# Nanobody CDR edits against Immunity protein 35 domain-containing protein

The target is the Immunity protein 35 domain-containing protein from Armatimonadota bacterium, and the binder is a nanobody (VHH).

Target sequence: MDETSPAVVGPVFRVTVPVTEKAAYDAVAEYLAHRTQHMELVIHQKPEFGLWIYYYQSAKYLRTHDISWALAGNGPILLDVTTGEAFLTGTAEPPAHYIAAYIRSRASKNGAVLGTDTMLGK

Starting binder sequence: QVQLQESGGGLVQAGGSLRLSCAASGTISNILGMGWYRQAPGKEREFVATISKDGSTKYADSVKGRFTISRDNAKNTVYLQMNSLKPEDTAVYYCAVVKESAGHPLFIQVYWGQGTQVTVSS

Predicted complex (target, then binder):
């Protein structure tokens, strides 16, 4: 019923395909450096079928456990390995919401390419 | 899903004391810290005090020496003892809980209570 908001925002940058882990990491790190005004970050990549998910957090928070240094609502960056496009997750829902929505959207496009009714119900 | 219930607000004369409580319930594993924020009429919400999982505390300069944050880990409840209250302490006080999200490394969720009014009369 709710079609008024996009699942993710972007693309906010693009990496040349075929995507390598180094090129993707460097692009994500550069994007986040600008977004966080060059806060020292730890970035952790988690793969999900054709999607590299980049979580990030304040290095100072991780070293000290002082929550006043923590980034909160720090939704991960989603990099689509097949297109090289990177997206922001939103802040109104947990990350799982945005990740699942992106994967469904990609599967819908891929289902249309494959041409089977069983993929689609949607 | 974390539910927060604040209590202990009210009307008090300047120089008086109040103790606020905030009980966390629901999915309360992986709590990294709890804290208090306040919002006076016409102003932005501001930091008051936090207590991290390891018991470390931090205070806004305007409340140091007058307010004390403490936590009962068994009850997942945080307290704010407010002494030597001043009219400028008048605000809605909000409890906040920060926790790690399972399956989403480095992502921190913040949950807010609905707030409790503190009014300090001169």
């Amino acid at each position: 019923m709710d079609e008024t908001s996009p699942a993710v925002v972007g693309p906010v940058f693009r990496v040349t395909v075929p995507v390598t882990e180094k090129a993707a990491y460097d692009a994500v790190a550069e994007y986040l450096a600008h977004r966080t005004q060059h806060m020292e970050l730890v970035i952790h990549q988690k793969p999900e079928f054709g999607l590299w998910i980049y979580y990030y957090q304040s290095a100072k928070y991780l070293r000290t456990h002082d929550i006043s240094w923590a980034l909160a609502g720090n939704g991960p960056i989603l990099l689509d390995v097949t297109t090289g496009e990177a997206f922001l997750t939103g802040t109104a829902e947990p990350p799982a919401h945005y990740i699942a929505a992106y994967i469904r959207s990609r599967a819908s496009k891929n289902g249309a390419v494959l041409g089977t009714d069983t993929m689609l119900g949607k | 899903q974390v539910q927060l219930q604040e209590s202990g607000g009210g009307l008090v004369q300047a120089g008086g004391s109040l103790r606020l409580s905030c009980a966390a319930s629901g999915t309360i594993s992986n709590i990294l810290g709890m804290g208090w924020y306040r919002q006076a009429p016409g102003k932005e919400r501001e930091f008051v005090a936090t207590i991290s999982k390891d018991g470390s505390t931090k205070y806004a300069d305007s409340v140091k020496g007058r307010f004390t944050i403490s936590r009962d880990n068994a009850k997942n409840t945080v307290y704010l003892q407010m002494n030597s209250l001043k009219p400028e302490d008048t605000a809605v006080y909000y409890c906040a809980v920060v926790k790690e999200s399972a399956g989403h490394p480095l992502f921190i969720q913040v949950y807010w209570g609905q707030g409790t009014q503190v009014t300090v009369s001169s």

Every structure and every binding outcome on this page was computed; nothing was measured.

## CDR1, Lys58 and the middle of CDR3

Step 1 made two edits to the starting design, K58I and I108Q. Together they were predicted to render the binder less potent at binding the target, so the starting design remained the running best. Lys58, in CDR2, had formed a salt bridge with the target's Asp66 and a hydrogen bond to its Ser68. Ile108, in CDR3, had packed against Tyr61 and Ala72, while its backbone bonded to Gly73 and Asn74. The model could not place either new side chain reliably. A likely reason is that isoleucine cannot replace the lysine's charge opposite Asp66, though the pair leaves open how much each edit mattered.

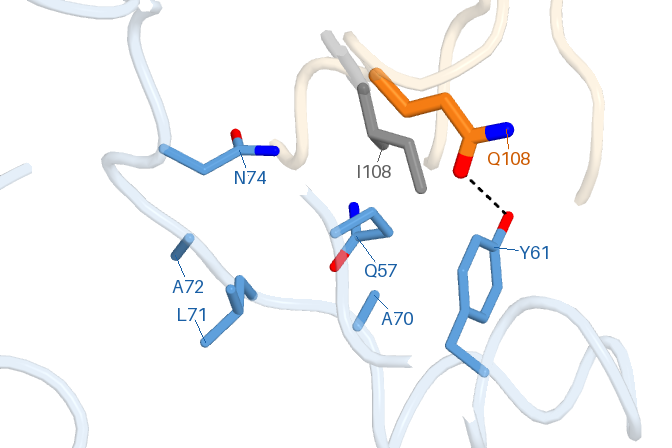
I108Q in close-up, with the old side chain in gray, the new one in orange and target residues Gln57, Tyr61, Ala70, Leu71, Ala72 and Asn74 in blue. Dashes in these pictures mark polar contacts in a single prediction; the text follows the consensus of the predictions, so the two can differ.

Step 2 tried L32R with L106N. Introducing them into the binder decreased its predicted affinity for the target, and the starting design was kept. Leu32, in CDR1, had made only light contact with Tyr61 and Ile67. Leu106, in CDR3, had sat among the target's Val42, Tyr55, Tyr56, Gln57 and Leu62, with its backbone bonded to Gln57 and Asn74. Neither replacement was placed with confidence. Polar asparagine probably suited that largely apolar and aromatic surroundings less well than leucine, but the arginine may have contributed too.

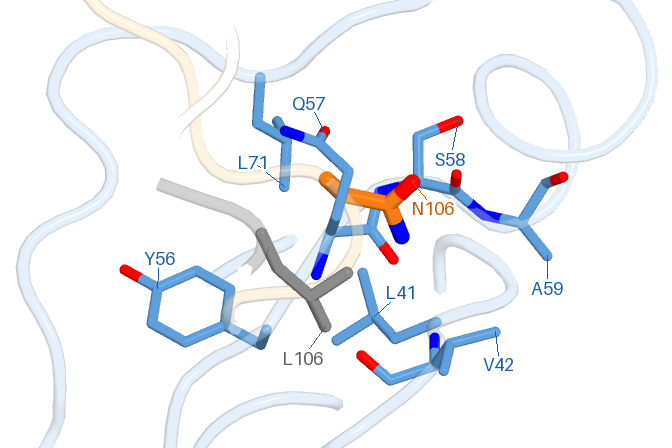
L106N, with the variant laid onto the earlier design's pose, beside target residues Leu41, Val42, Tyr56, Gln57, Ser58, Ala59 and Leu71.

Step 3 paired V98I with P105L, both in CDR3. Predicted affinity after these edits stood about level with that of the running best, and they were not carried forward. Val98 had only grazed the target's Ile67, whereas Ile98 packed against it. Pro105 had rested on His44 and Tyr55, and Leu105 held no steady contact. Elsewhere, the binder's Leu32 now packed on Ile67 and Gln109 bonded to the backbone of Ala92, but Thr50 lost its packing on Ile67, Lys58 its hydrogen bond to Ser68 and His104 its hydrogen bond to Tyr55. Gains and losses may simply have offset each other.

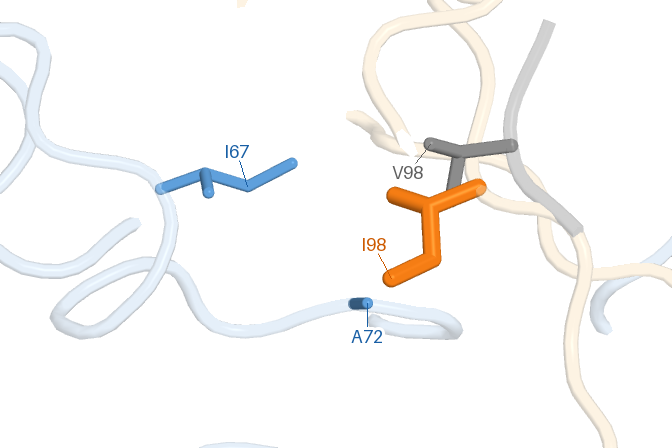
V98I, with the old binder laid onto the new pose, beside target residues Ile67 and Ala72.

Step 4 combined H104L with another try of I108Q. When they were introduced into the running best, predicted binding to the target declined, and the starting design stayed in place. His104, in CDR3, had hydrogen-bonded to Tyr55 and packed against Tyr55, Pro95 and Ala96. Ile108 had the contacts described in step 1. No reliable placement came out for either new residue. Leucine cannot make the histidine's side-chain hydrogen bond, which may be part of the cost, but the two effects cannot be separated.

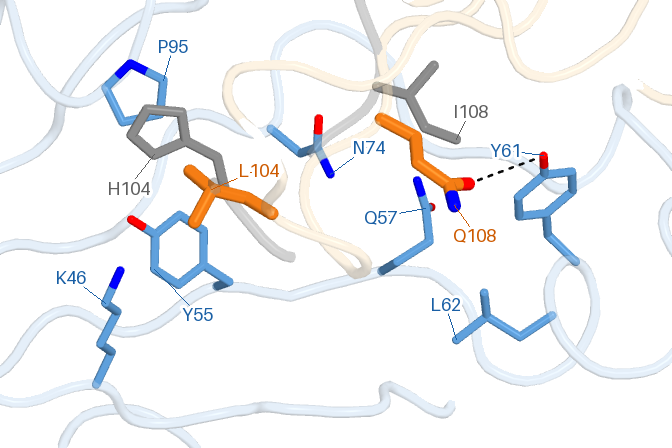
I108Q and H104L, with target residues Lys46, Tyr55, Gln57, Tyr61, Leu62, Asn74 and Pro95.

Step 5 changed three CDR3 residues at once: G103Y, L106V and F107W. The thing to know about this set is that it was predicted to weaken the interaction with the target, so it was dropped. Gly103 had offered a backbone hydrogen bond to the target's Lys46, Leu106 had filled the site described in step 2, and Phe107 had packed against Gly73, Asn74, Gly75 and Pro95. None of the three replacements could be placed dependably. Two of them add a lot of bulk, which the loop may not have accommodated, but nothing here isolates one edit.

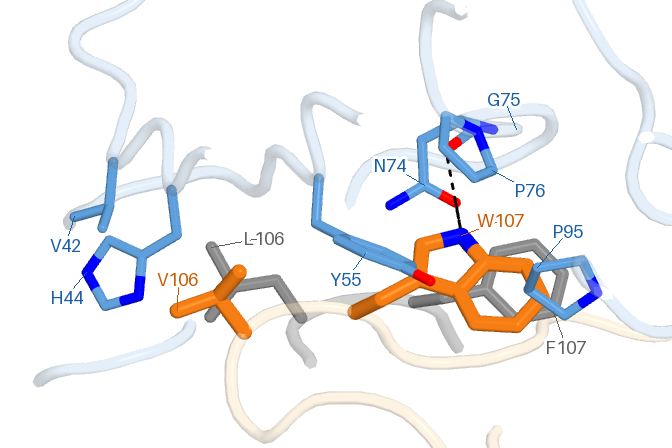
F107W and L106V, with target residues Val42, His44, Tyr55, Asn74, Gly75, Pro76 and Pro95.

## Positions 105 and 108, and the loops around Ile67

Step 6 introduced P105R and I108V, and the predicted verdict for binding was improvement. Both edits were carried forward into a new running best. Arg105 gave up the proline's packing on His44 and Tyr55 for a light touch on Leu62. Val108 lost contact with Tyr61 but kept its packing on Ala72 and its backbone bonds to Gly73 and Asn74. Gln109 gained a hydrogen bond to the backbone of Thr91, and His104 lost its bond to Tyr55. Valine is smaller than isoleucine yet still apolar, which may be why the site accepted it; the contacts do not show which edit brought the gain.

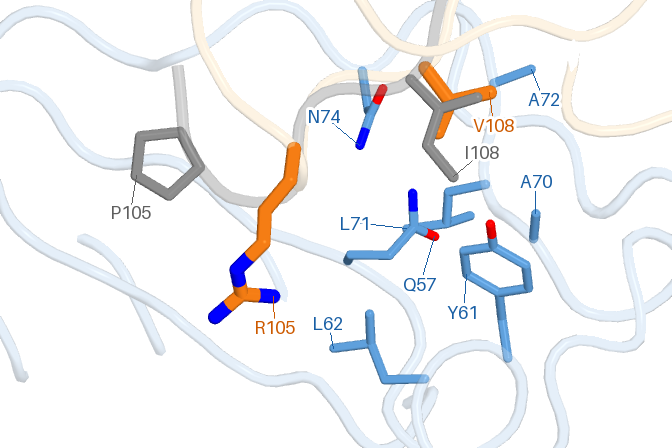
I108V and P105R, with target residues Gln57, Tyr61, Leu62, Ala70, Leu71, Ala72 and Asn74.

Step 7 tested S52D in CDR2 and H104Y in CDR3. They were predicted to render the binder less potent than the running best, which was left as it was. The side chain of Ser52 had bonded to the backbone of the target's Ile67, and His104 had packed against His44 and Tyr55. Neither new residue was placed with confidence. Aspartate brings a negative charge close to the stretch containing the target's Asp66, a plausible source of repulsion, though H104Y may share the blame.

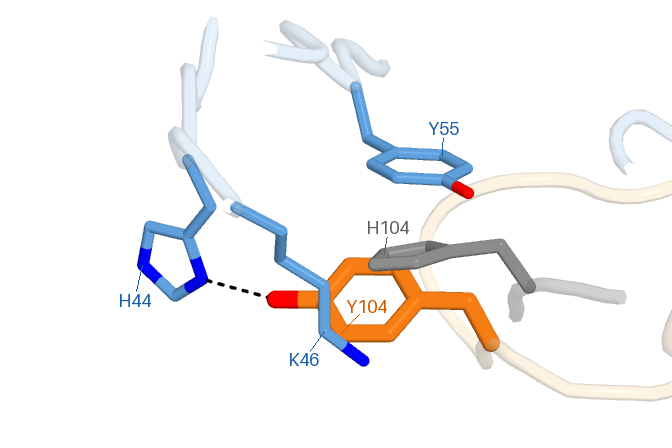
H104Y, with target residues His44, Lys46 and Tyr55.

Step 8 made two small CDR1 edits, L32V and G33A. Introducing them left the predicted affinity for the target about unchanged, and the running best was retained. Val32 still brushed Tyr61 but no longer Ile67, while Ala33 kept the glycine's slight contact with Ile67. The binder shifted in its pose: its Tyr37, just past CDR1, now hydrogen-bonded to Asp66 and to the backbone of Ile67 and packed on Ile67, while Gln109 lost its bond to the backbone of Thr91. The exchange may have been close to even.

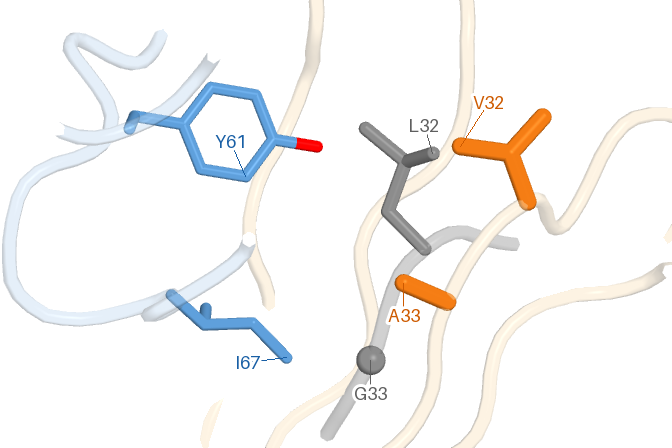
L32V and G33A, with target residues Tyr61 and Ile67.

Step 9 joined K58D to H104M. Predicted affinity after these edits stood far below that of the running best, and neither was kept. Lys58 had hydrogen-bonded to Ser68 and packed against it, and His104 had rested on His44 and Tyr55. Again the model gave no trustworthy position for the new side chains. K58D reverses a charge near the target's Asp66, so repulsion is a reasonable guess, but the share owed to H104M is unknown.

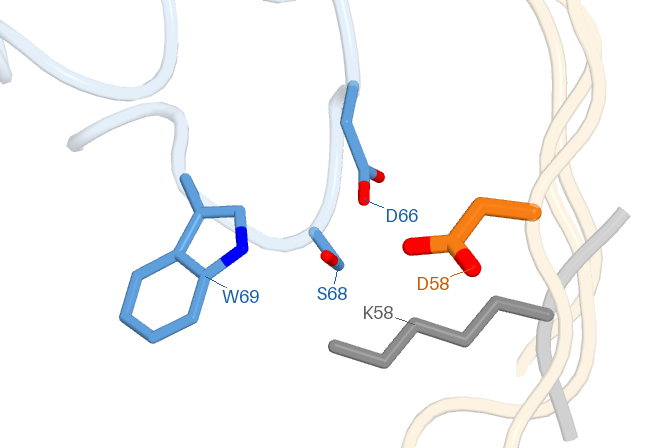
K58D, with target residues Asp66, Ser68 and Trp69.

## The proline edge and the CDR3 tip

Step 10 placed tyrosines at two sites, I51Y in CDR2 and G103Y in CDR3. When they were introduced into the running best, predicted binding declined, and the running best stood. Tyr51 touched Ile67 as lightly as the isoleucine had. Tyr103 packed against Pro94 and Pro95, where glycine had only skimmed Pro95. The binder's Phe47 also gained packing on Ser68, and Leu106 on Val42. Against that, Val108 lost its backbone bonds to Gly73 and Asn74, and Gln109 its bond to the backbone of Thr91. The added aromatic contact probably did not repay those lost hydrogen bonds.

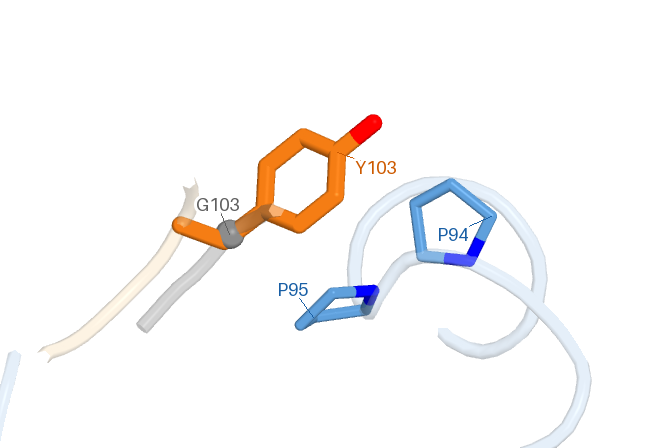
G103Y, with target residues Pro94 and Pro95.

Step 11 tried G33S in CDR1 with L106Y in CDR3. The thing to know about this pair is that it was predicted to weaken the interaction with the target by a large margin, and it was discarded. Gly33 had made slight contact with Ile67. Leu106 had packed against Tyr55, Tyr56, Gln57 and Leu62, with backbone bonds to Gln57 and Asn74. The poses of both new residues were uncertain. Tyrosine is larger than leucine and carries a polar hydroxyl, so it may have fitted poorly there, though G33S was not tested apart.

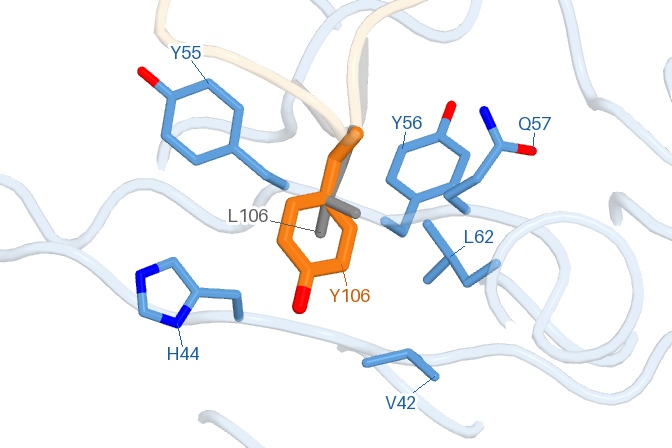
L106Y, with target residues Val42, His44, Tyr55, Tyr56, Gln57 and Leu62.

Step 12 exchanged two CDR3 residues, F107L and Q109M, and the predicted verdict for binding was no clear change. The running best kept its Phe107 and Gln109. Phe107 had packed against Asn74, Gly75, Pro76, Thr91 and Pro95; Leu107 kept Asn74, Pro76 and Pro95 and added Tyr55. The side chain of Gln109 had bonded to the backbones of Thr91 and Ala92, whereas Met109 only packed on Thr91. Apolar contact may have made up for the missing hydrogen bonds.

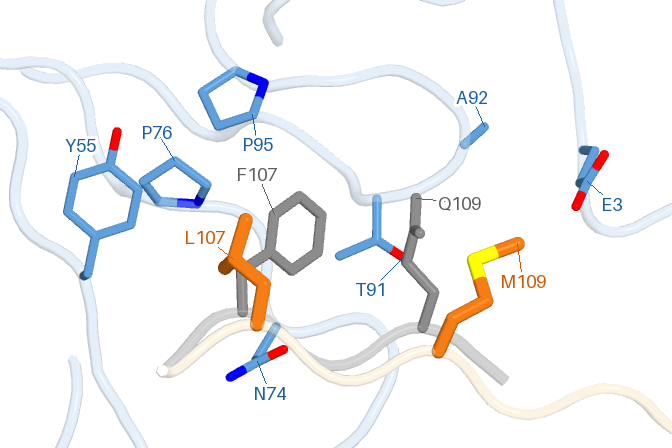
F107L and Q109M, with target residues Glu3, Tyr55, Asn74, Pro76, Thr91, Ala92 and Pro95.

Step 13 brought in A102P and F107T, also in CDR3. They were predicted to render the binder more potent at binding the target, and both passed into a new running best. Pro102 packed against the target's Pro94 just as the alanine had. Thr107 kept only Thr91 from the phenylalanine's wider set of neighbors. Gln109 now bonded to the side chain of Thr91 instead of its backbone. With fewer contacts in view, the modelled interface does not explain the gain.

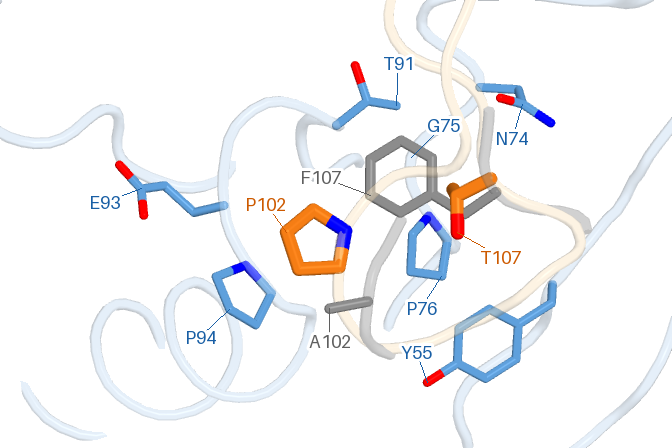
F107T and A102P, with target residues Tyr55, Asn74, Gly75, Pro76, Thr91, Glu93 and Pro94.

## Ser52, Asp54 and the flanks of CDR3

Step 14 shortened two side chains, S52G in CDR2 and L106V in CDR3. Introducing them greatly decreased the predicted affinity for the target, and neither was retained. Ser52 had bonded to the backbones of His65 and Ile67 and packed on Ile67; Gly52 held no steady contact. Val106 kept the backbone bonds to Gln57 and Asn74 but packed only on Gln57, losing Tyr55, Tyr56 and Leu62. The pose shifted, bringing Tyr37 onto Ser68 and His104 onto Pro95, while Lys58 lost its packing on Ser68. Both edits removed contacts, which probably accounts for much of the drop.

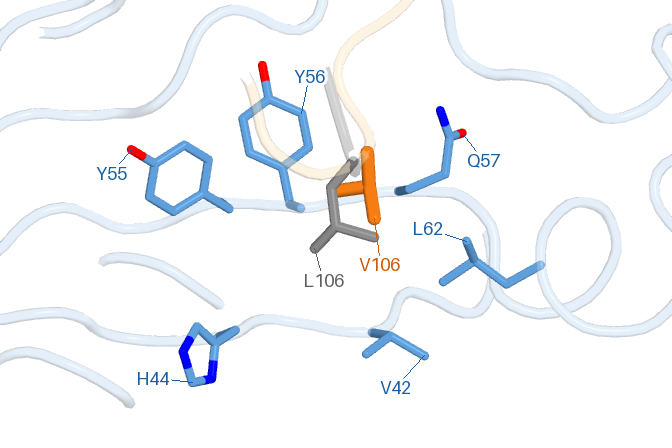
L106V, with target residues Val42, His44, Tyr55, Tyr56, Gln57 and Leu62.

Step 15 tested S101N and Q109L in CDR3. Predicted affinity after these edits stood below that of the running best, which was kept. Ser101 had bonded to the backbone of Thr91 and packed on that residue, while Asn101 merely grazed Pro95. Gln109 had bonded to Thr91 and to the backbone of Ala92; Leu109 kept only packing on Thr91. Ser52, Pro102 and Val108 also lost packing, on Ile67, Pro94 and Ala72 respectively. Leucine has no polar group to replace the glutamine's bonds, a likely part of the cost.

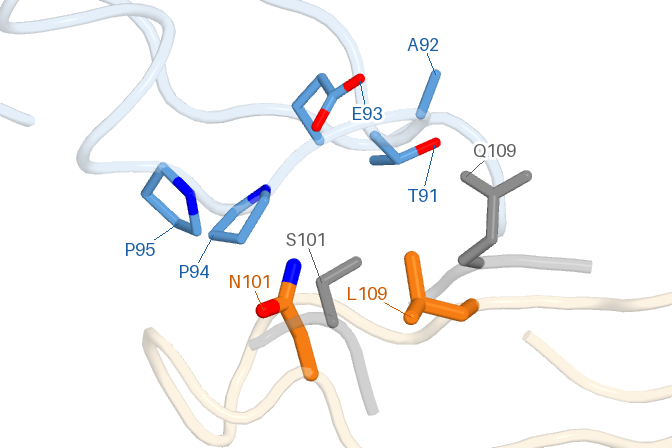
Q109L and S101N, with target residues Thr91, Ala92, Glu93, Pro94 and Pro95.

Step 16 paired D54S in CDR2 with T107Y in CDR3. When they were introduced into the running best, predicted binding declined, and they went no further. Asp54 had only skimmed Thr64, and Ser54 made no steady contact. Tyr107 left Thr91 and packed against Tyr55, Asn74, Gly75 and Pro95. The pose shifted: His104 gained packing on His44, but Ser52 lost all its contact with Ile67 and Pro102 its packing on Pro94. The bulky tyrosine may have gained its own contacts at the expense of others.

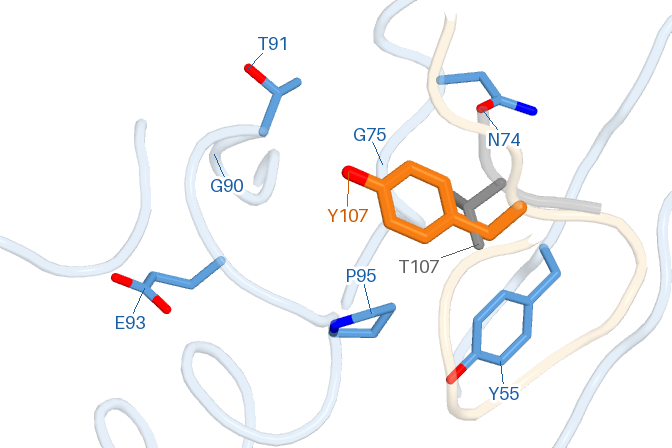
T107Y, with target residues Tyr55, Asn74, Gly75, Gly90, Thr91, Glu93 and Pro95.

Step 17 introduced glutamines at two sites, D54Q and G103Q. The thing to know about them is that they were predicted to weaken the interaction with the target severely, and the running best was unchanged. Gln54 found no steady partner. Gln103 packed against Pro94 and Pro95, and His104 both bonded to and packed on His44. In return, Ser52 lost its bond to the backbone of Ile67, Val98 its packing on Ile67 and Pro102 its packing on Pro94. Those losses fit a decline, but hardly explain its size.

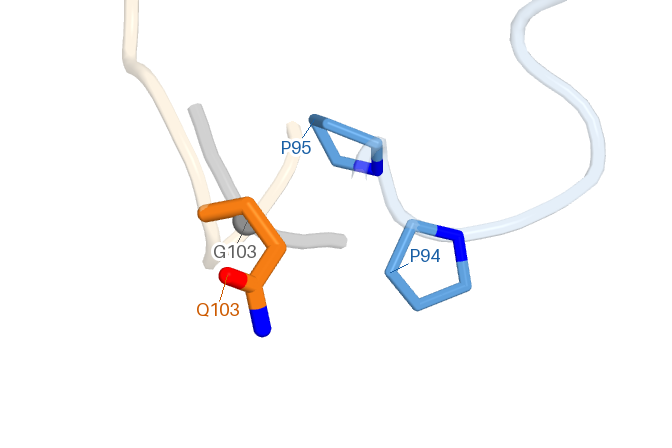
G103Q, with target residues Pro94 and Pro95.

Step 18 made three edits, I28T in CDR1 with V98L and V110R in CDR3. The predicted verdict for binding was improvement, and all three were carried forward. Residue 28 had no steady target contact before or after. Leu98 exchanged the valine's packing on Ile67 for light contact with Ile67 and Ala70. Arg110 packed against Ala72, which Val110 had only brushed. Gln109 bonded to the backbone of Thr91 rather than its side chain, and Ser52 lost its packing on Ile67. The longer arginine may have helped by reaching Ala72 more fully, but its effect was not isolated.

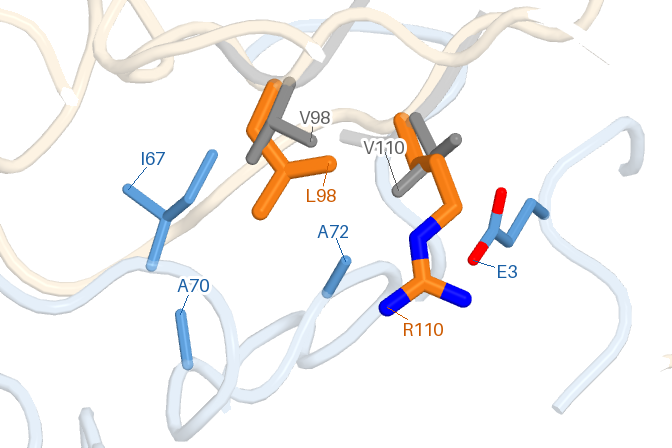
V110R and V98L, with target residues Glu3, Ile67, Ala70 and Ala72.

## The overall best design

The design from step 18 was the overall best, with predicted binding far above that of the starting design. It carries I28T, V98L, A102P, P105R, F107T, I108V and V110R. Confidence in its modelled interface is moderate.

Final binder sequence: QVQLQESGGGLVQAGGSLRLSCAASGTTSNILGMGWYRQAPGKEREFVATISKDGSTKYADSVKGRFTISRDNAKNTVYLQMNSLKPEDTAVYYCAVLKESPGHRLTVQRYWGQGTQVTVSS

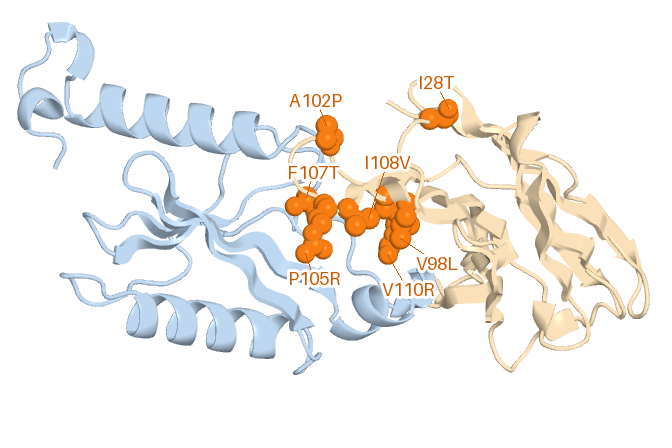
The whole final complex, with the target in pale blue, the binder in pale orange and the side chains that differ from the start as orange spheres.

## What this target wants from a binder

The predictions favor a CDR3 that places apolar side chains of moderate size on the target's strand and helix surface. Position 106 is the clearest case: leucine packs among Tyr55, Tyr56, Gln57 and Leu62, and every set containing asparagine, valine or tyrosine there fell behind. Position 108 favors a compact apolar residue beside Ala72, with its backbone bonded to Gly73 and Asn74. Valine was in an improving pair, while glutamine was in two weaker ones.

In CDR2, Lys58 suits Asp66 and Ser68, and neither isoleucine nor aspartate did well in its place. Ser52 is small and polar enough to bond to the backbones of His65 and Ile67; the sets with aspartate or glycine lost ground. His104 is best kept, since leucine, tyrosine and methionine all appeared in weaker sets.

Along the Thr91 to Pro95 edge, Gln109 offers polar contact, although methionine held level in one pairing. Gly103 is best left small: tyrosine and glutamine gained packing on the prolines, yet their sets still declined. Position 107 accepted leucine and threonine, while the sets with tryptophan or tyrosine lost out. Proline at 102 and arginine at 105 and 110 came with gains, but always alongside other edits, so their individual worth remains open. The broad caution is to avoid negative charge near Asp66, and not to trade established hydrogen bonds for extra bulk.